The target is a DUF1488 domain-containing protein from Burkholderiaceae, possibly a single domain of it.

Target sequence: MTPNSLRLTAPVVTDSDSIRFSAYAPGWGYTAYALSAETLRQRLGAADASPQQLLLAFELGKQRLMRAIEQRITNASHGERVTLTPDDLR

The binder is a 94-residue minibinder, starting from: MNLKEVLKELLKKADDIEAEEDGSPVYMRYMGLSKKEQKKIVKLAKELTKELKKEFKPKEFDVYLLVEDDGSIEIVLLLKSEKAKKRIKEIVEN

Predicted structure:
Amino acid sequence: MTPNSLRLTAPVVTDSDSIRFSAYAPGWGYTAYALSAETLRQRLGAADASPQQLLLAFELGKQRLMRAIEQRITNASHGERVTLTPDDLR
Amino acid sequence: MNLKEVLKELLKKADDIEAEEDGSPVYMRYMGLSKKEQKKIVKLAKELTKELKKEFKPKEFDVYLLVEDDGSIEIVLLLKSEKAKKRIKEIVEN
């Protein structure tokens, strides 16, 4: 019911260059996100852009993602997917 | 269809369900859908919203619907009042 209960959906690898997932919580709402392979390599430890490495980086970096998402003051909220940048994951 | 019937149908058709013990949030994902099936799920999501409006004020709930590029669908039902949570909890559990 607070941002501490934020949930992330299972990620989906697209066109081999990004992953997509969503986050939701009762007091927070719902927002769809994307992470490029480049961001996953730069910030979350993906060794390459293979689906296996992108999914592993997402799973191992899940807490960082949740914190970054919780700290964003404004979500797109108008039904559009938000691309998280390397700066969002400092 | 009434609220219970619509929600049960959406739950029955879902490939993935995550539902909190207290009735909110309720997350549903649908995969491998034909275009006809996609339209059916979208129609049911709209019907869910309509039925919720019959029982609750707009500030008591949100229904989110996302249709992905691959045709999969996510629906998230967020209940924002204890009355709405209890009602949805009973439907999900029965």

The target's site combines strand residues, including Val12, Arg20, Ser22, Tyr24 and Tyr30, with loop residues such as Arg7, Thr9, Ala10 and Arg81. The binder meets it mainly with side chains from four strands. All structures and binding effects here are computed estimates that would need confirming by experiment.

Each mutant is made from the current lead, initially the starting design, and compared with it. Edits always refer to the binder.

Q: Does L66I make this a weaker binder?

A: Yes, it is predicted to be weaker, and is not kept. Binder Leu66, on strand 3, rests against target Tyr30, whereas the isoleucine mutant cannot be placed on the target with confidence. Isoleucine is just as hydrophobic but branches nearer the backbone, so shape may matter here.

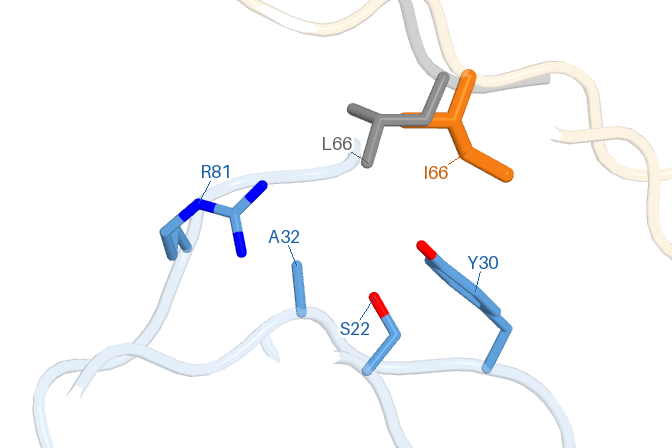
L66I is shown near target Ser22, Tyr30, Ala32 and Arg81, with the old side chain gray, the new one orange and target residues blue. Each close-up shows one of several predicted models, with close polar atoms joined by dashes; the discussion ignores those that don't recur across predictions.

Q: Is E68P a gain or a loss for binding?

A: Seemingly a loss, as modelled, so glutamate stays. Binder Glu68, on strand 3, forms salt bridges with target Arg20 and Arg81. Proline has neither the charge nor the backbone NH that strands use for pairing, and either lack could explain why no reliable complex emerges.

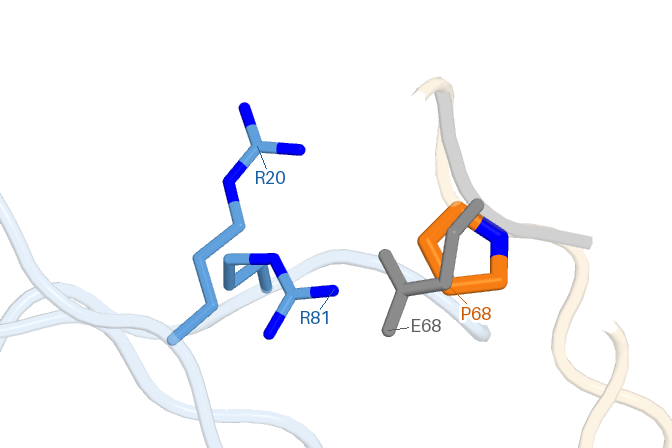
E68P is laid onto the earlier design's pose beside target Arg20 and Arg81.

Q: Is E74Y harmful or helpful?

A: Harmful, the prediction suggests, and it is dropped. Binder Glu74, on strand 4, hydrogen-bonds to target Ser22 and Tyr30. With tyrosine, the binder's placement becomes uncertain. A bulky ring probably cannot stand in for a carboxylate between these hydroxyls.

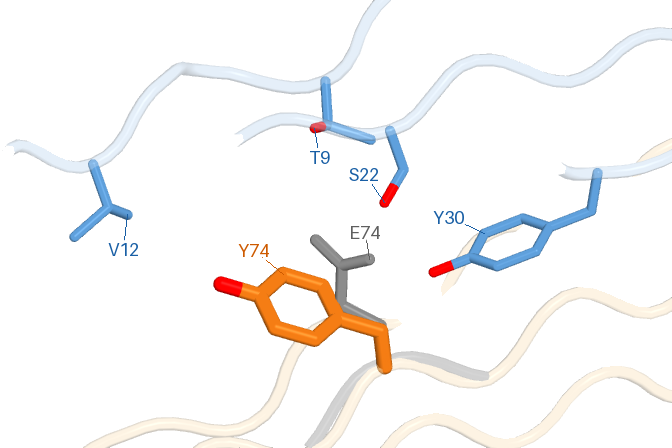
E74Y is laid onto the earlier design's pose near target Thr9, Val12, Ser22 and Tyr30.

Q: Does D69N improve or worsen binding?

A: Neither; it looks neutral in the prediction, and the current lead stands. Neither aspartate nor asparagine at this binder loop position keeps in contact with the target, so the charge seems dispensable. Binder Leu66 picks up a contact with target Gly79, without evident benefit.

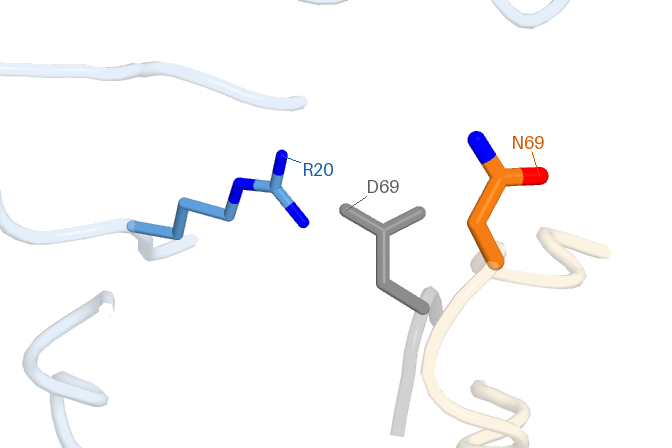
D69N is shown with target Arg20.

Q: Is the Y27I mutant a weaker binder?

A: Yes, weaker is the expectation, so it is set aside. Binder Tyr27, on strand 2, lies against target Thr9 and Tyr24, while the isoleucine mutant finds no dependable pose. A short, branched side chain may be unable to cover the surface that a flat ring does.

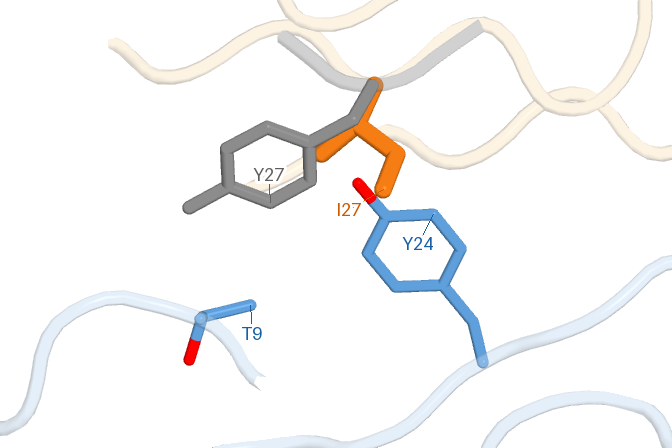
Y27I is laid onto the earlier design's pose beside target Thr9 and Tyr24.

Q: Would you call E20Y+S24L a gain or a loss?

A: Seemingly a wash for predicted binding, and neither edit is kept. Both sit in a binder loop. Binder Glu20 has a salt bridge with target Arg7; tyrosine gives that up but lies against target Arg7 and Tyr24, perhaps a fair trade. Binder Ser24 only grazes target Pro26, and leucine makes no lasting contact. Binder Leu66 again reaches target Gly79.

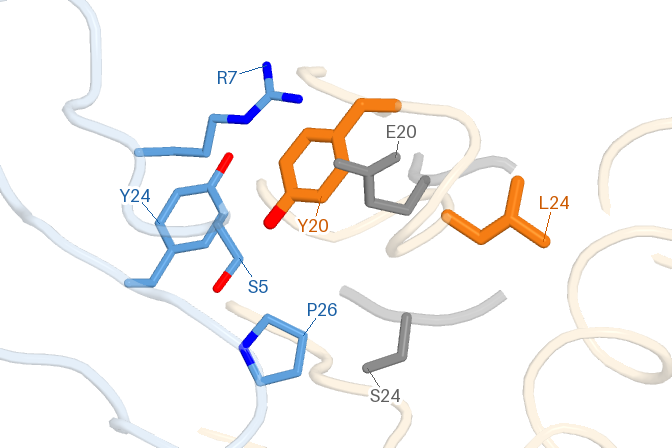
E20Y+S24L is shown with target Ser5, Arg7, Tyr24 and Pro26.

Q: Does V76M harm or help?

A: It helps greatly, by the prediction, and this mutant becomes the current lead. Binder Val76, on strand 4, touches target Tyr24 and Tyr30, and methionine keeps the same partners. Its longer, flexible chain and polarizable sulfur plausibly fit the aromatic rings more snugly.

Elsewhere, binder Ser72 gains a hydrogen bond to target Arg20, binder Leu66 meets target Gly79, and binder Glu18 loses its hydrogen bond to target Tyr24. The Gly79 contact also appears in neutral mutants, so it is unlikely to explain the gain.

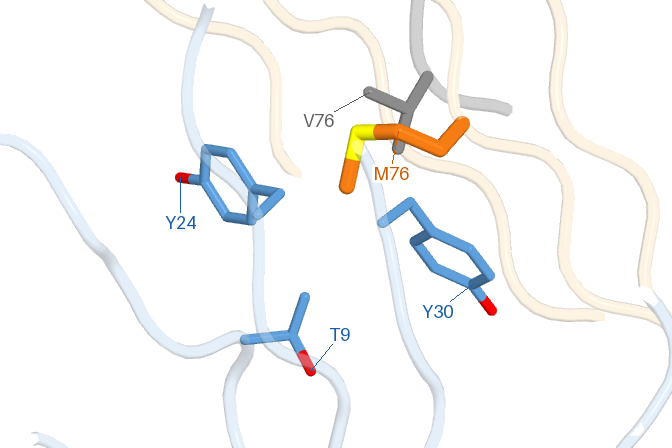
V76M is shown with target Thr9, Tyr24 and Tyr30.

Q: Can you tell me whether D16N improves or worsens binding?

A: Neither; the computed result is about the same, so aspartate stays. Binder Asp16, on strand 1, just brushes target Val12, as does asparagine. Swapping an acid for a similarly sized amide seems to matter little at this fringe.

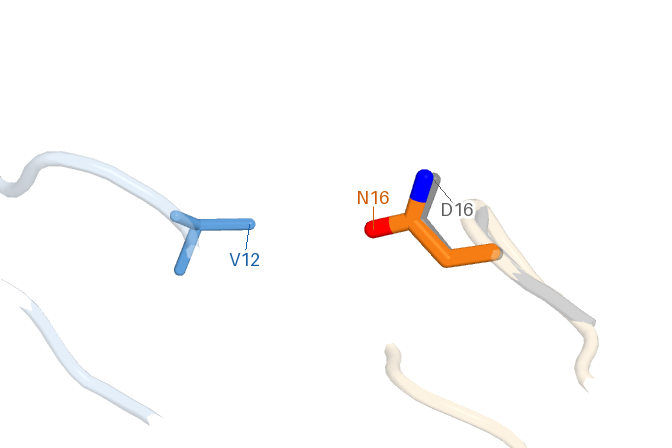
D16N is shown with target Val12.

Q: Does E18Y weaken the binder?

A: Yes, in the model it does, and it is not kept. In the current lead, binder Glu18 on strand 1 rests against target Thr9 and hydrogen-bonds to the backbone of target Ala10. Tyrosine loses both and only skims target Arg7 and Tyr24. The larger side chain apparently trades a specific anchor for glancing contact.

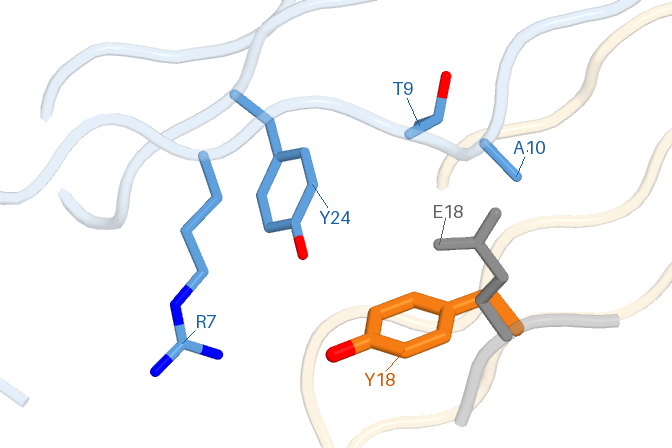
E18Y is shown with target Arg7, Thr9, Ala10 and Tyr24.

Q: Is E20Q+L66W a gain or a loss?

A: A large predicted loss, so both edits are discarded. In the current lead, binder Glu20 pairs with target Arg7, and binder Leu66 touches target Gly79 and Glu80. The mutant has no trustworthy placement. Glutamine removes a charge, and tryptophan adds considerable bulk. Since the salt bridge was lost without harm in E20Y+S24L, crowding by tryptophan is the likelier cause, though this mutant cannot separate the two.

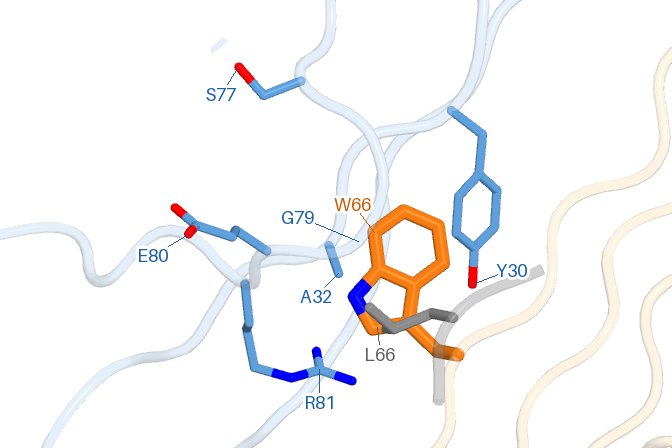
L66W is shown with target Tyr30, Ala32, Ser77, Gly79, Glu80 and Arg81.

Q: Is Y64W harmful or helpful?

A: Apparently harmful to modelled binding, so tyrosine stays. Binder Tyr64, on strand 3, now contacts target Gly29, Tyr30 and His78. Tryptophan retains only Tyr30, suggesting that its wider ring system settles less well into this patch.

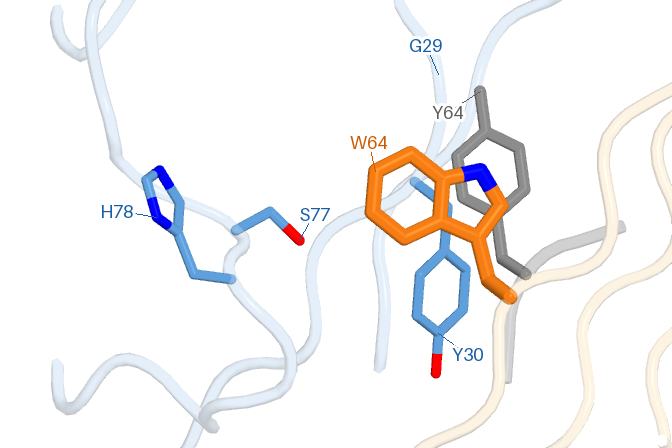
Y64W is shown with target Gly29, Tyr30, Ser77 and His78.

Q: Does E68D improve or worsen binding?

A: It improves predicted binding and joins V76M in the current lead. Aspartate keeps the salt bridges to target Arg20 and Arg81 and also nestles against Arg20. Binder Leu66 gains contacts with target Ala32 and Arg81, while binder Ser72 loses its hydrogen bond to target Arg20. The shorter acid may let strand 3 sit closer while preserving the charge pairing.

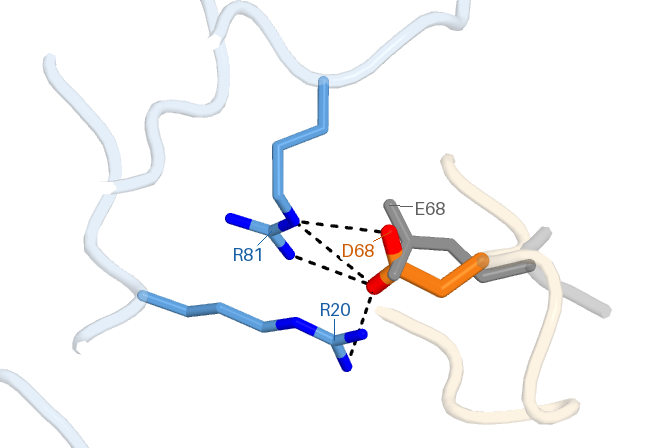
E68D is shown with target Arg20 and Arg81.

Q: Does D68Y make for a weaker binder?

A: Yes, much weaker as computed, so Asp68 remains. Tyrosine replaces the acid that engages target Arg20 and Arg81, and the complex can no longer be modelled with confidence. Aromatic rings can stack with arginine, but the results with glutamate, aspartate, proline and tyrosine together suggest that this spot needs a negative charge.

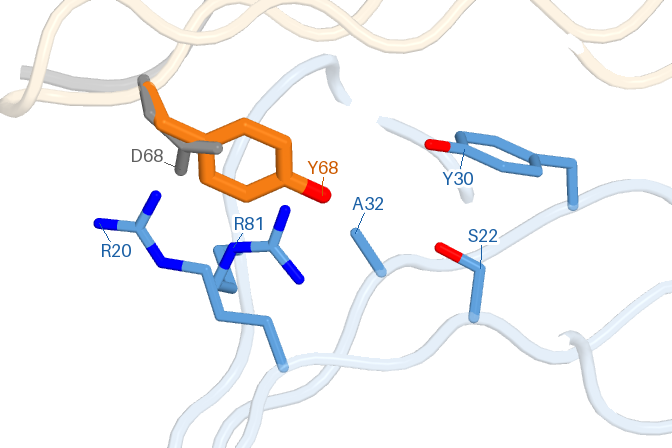
D68Y is laid onto the earlier design's pose near target Arg20, Ser22, Tyr30, Ala32 and Arg81.

Q: Is M76K a gain or a loss for binding?

A: Seemingly a heavy loss in the prediction, and methionine stays. Binder Met76 lies against target Tyr24 and Tyr30, whereas the lysine mutant yields no convincing pose. Lysine is similarly long and flexible, but burying its charge is probably costly in a place that accepts nonpolar valine and methionine.

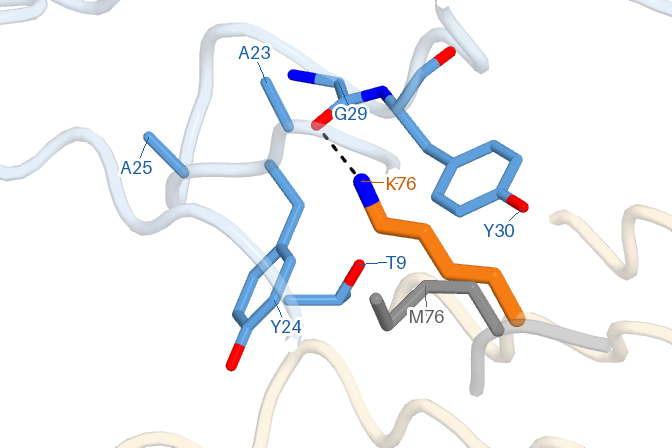
M76K is shown with target residues including Thr9, Tyr24 and Tyr30.

Q: Is Y27F+L78F harmful or helpful?

A: Helpful, the model indicates, and both edits enter the current lead. Binder Phe27 keeps the contact that tyrosine has with target Thr9, so the hydroxyl seems unnecessary. On strand 4, binder Leu78 touches only target Gly29 by this stage, while phenylalanine spreads across target Tyr24, Ala25 and Gly29. Binder Met31 also gains a contact with target Val12. Broader nonpolar coverage is a plausible reason, but neither edit is tested alone, so neither can take the credit.

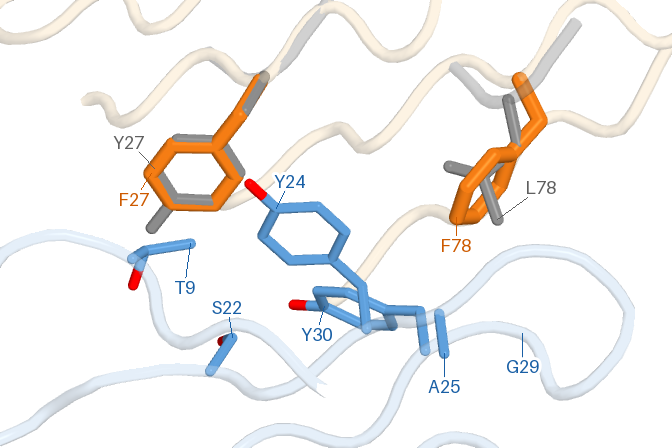
Y27F+L78F is shown with target residues including Thr9, Tyr24, Ala25 and Gly29.

Q: Would R29V improve or worsen binding?

A: It sharply worsens predicted binding and is not kept. Binder Arg29, on strand 2, hydrogen-bonds to the backbone of target Ala10 and leans against target Val12. Valine, short and unable to form that bond, has no stable contact.

Other contacts shift too. Binder Leu66 loses target Ala32 and Arg81, and binder Phe78 loses target Ala25. New contacts from binder Glu18, Glu20 and Phe27, to target Ala10, Tyr24 and Tyr30 respectively, do not compensate. Arginine may therefore help hold the whole interface in register.

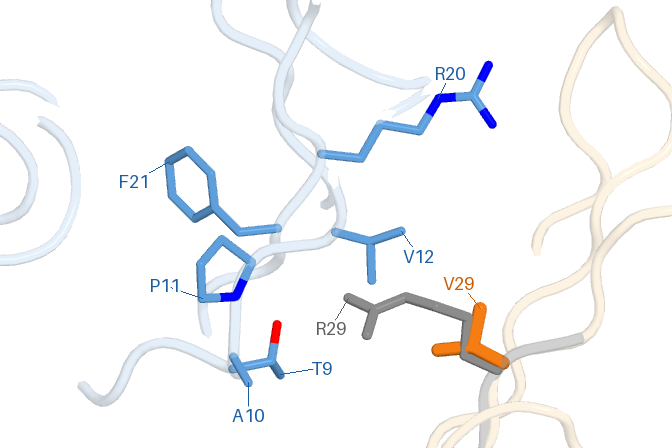
R29V is shown with target residues including Thr9, Ala10, Pro11 and Val12.

Q: Does E20T leave the binder weaker?

A: Not weaker, just about equivalent in the prediction, so the current lead stands. Binder Glu20's salt bridge to target Arg7 disappears, and threonine forms no persistent contact in its place. This loop salt bridge seems to contribute little, perhaps because water competes for it.

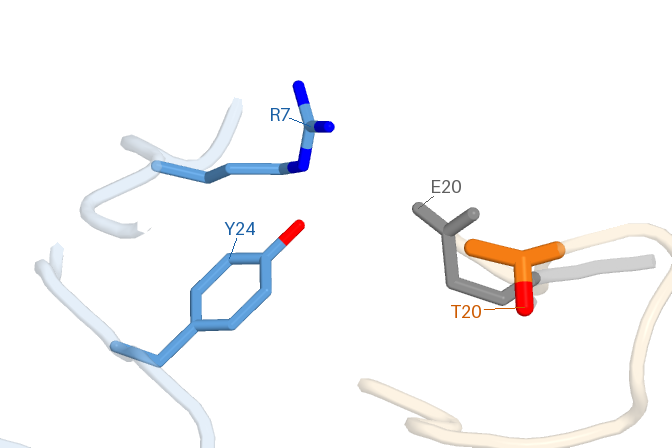
E20T is shown with target Arg7 and Tyr24.

The best design overall carries Y27F+E68D+V76M+L78F. It is predicted to bind far better than the starting design, with a confidently modelled interface.

Final sequence: MNLKEVLKELLKKADDIEAEEDGSPVFMRYMGLSKKEQKKIVKLAKELTKELKKEFKPKEFDVYLLVDDDGSIEIMLFLKSEKAKKRIKEIVEN

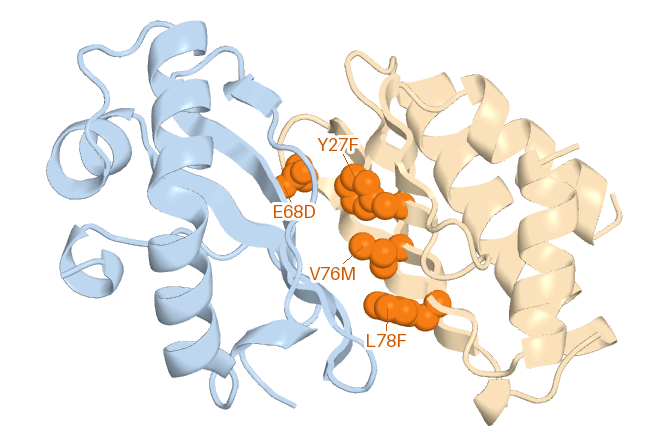
The whole final complex is shown with the target pale blue, the binder pale orange and side chains that differ from the start as orange spheres.

The predictions favor well-fitted nonpolar side chains around target Tyr24 and Tyr30, above all methionine at binder position 76. Phenylalanines at binder positions 27 and 78 are favored as a pair, and Tyr64 and Leu66 fare better than the replacements tried.

They also favor specific polar partners: a short acid at binder position 68 for target Arg20 and Arg81, binder Glu74 for target Ser22 and Tyr30, and binder Glu18 and Arg29 for the backbone of target Ala10. Binder positions 16, 20, 24 and 69 look more tolerant.

The changes to avoid in the binder, on these predictions, are losing the acid at 68, putting lysine at 76, shortening Arg29 to valine, and replacing Glu18 or Glu74 with tyrosine. Isoleucine at 27 or 66 and tryptophan at 64, and probably at 66, are also disfavored, which suggests that this surface rewards matching shape more than added bulk.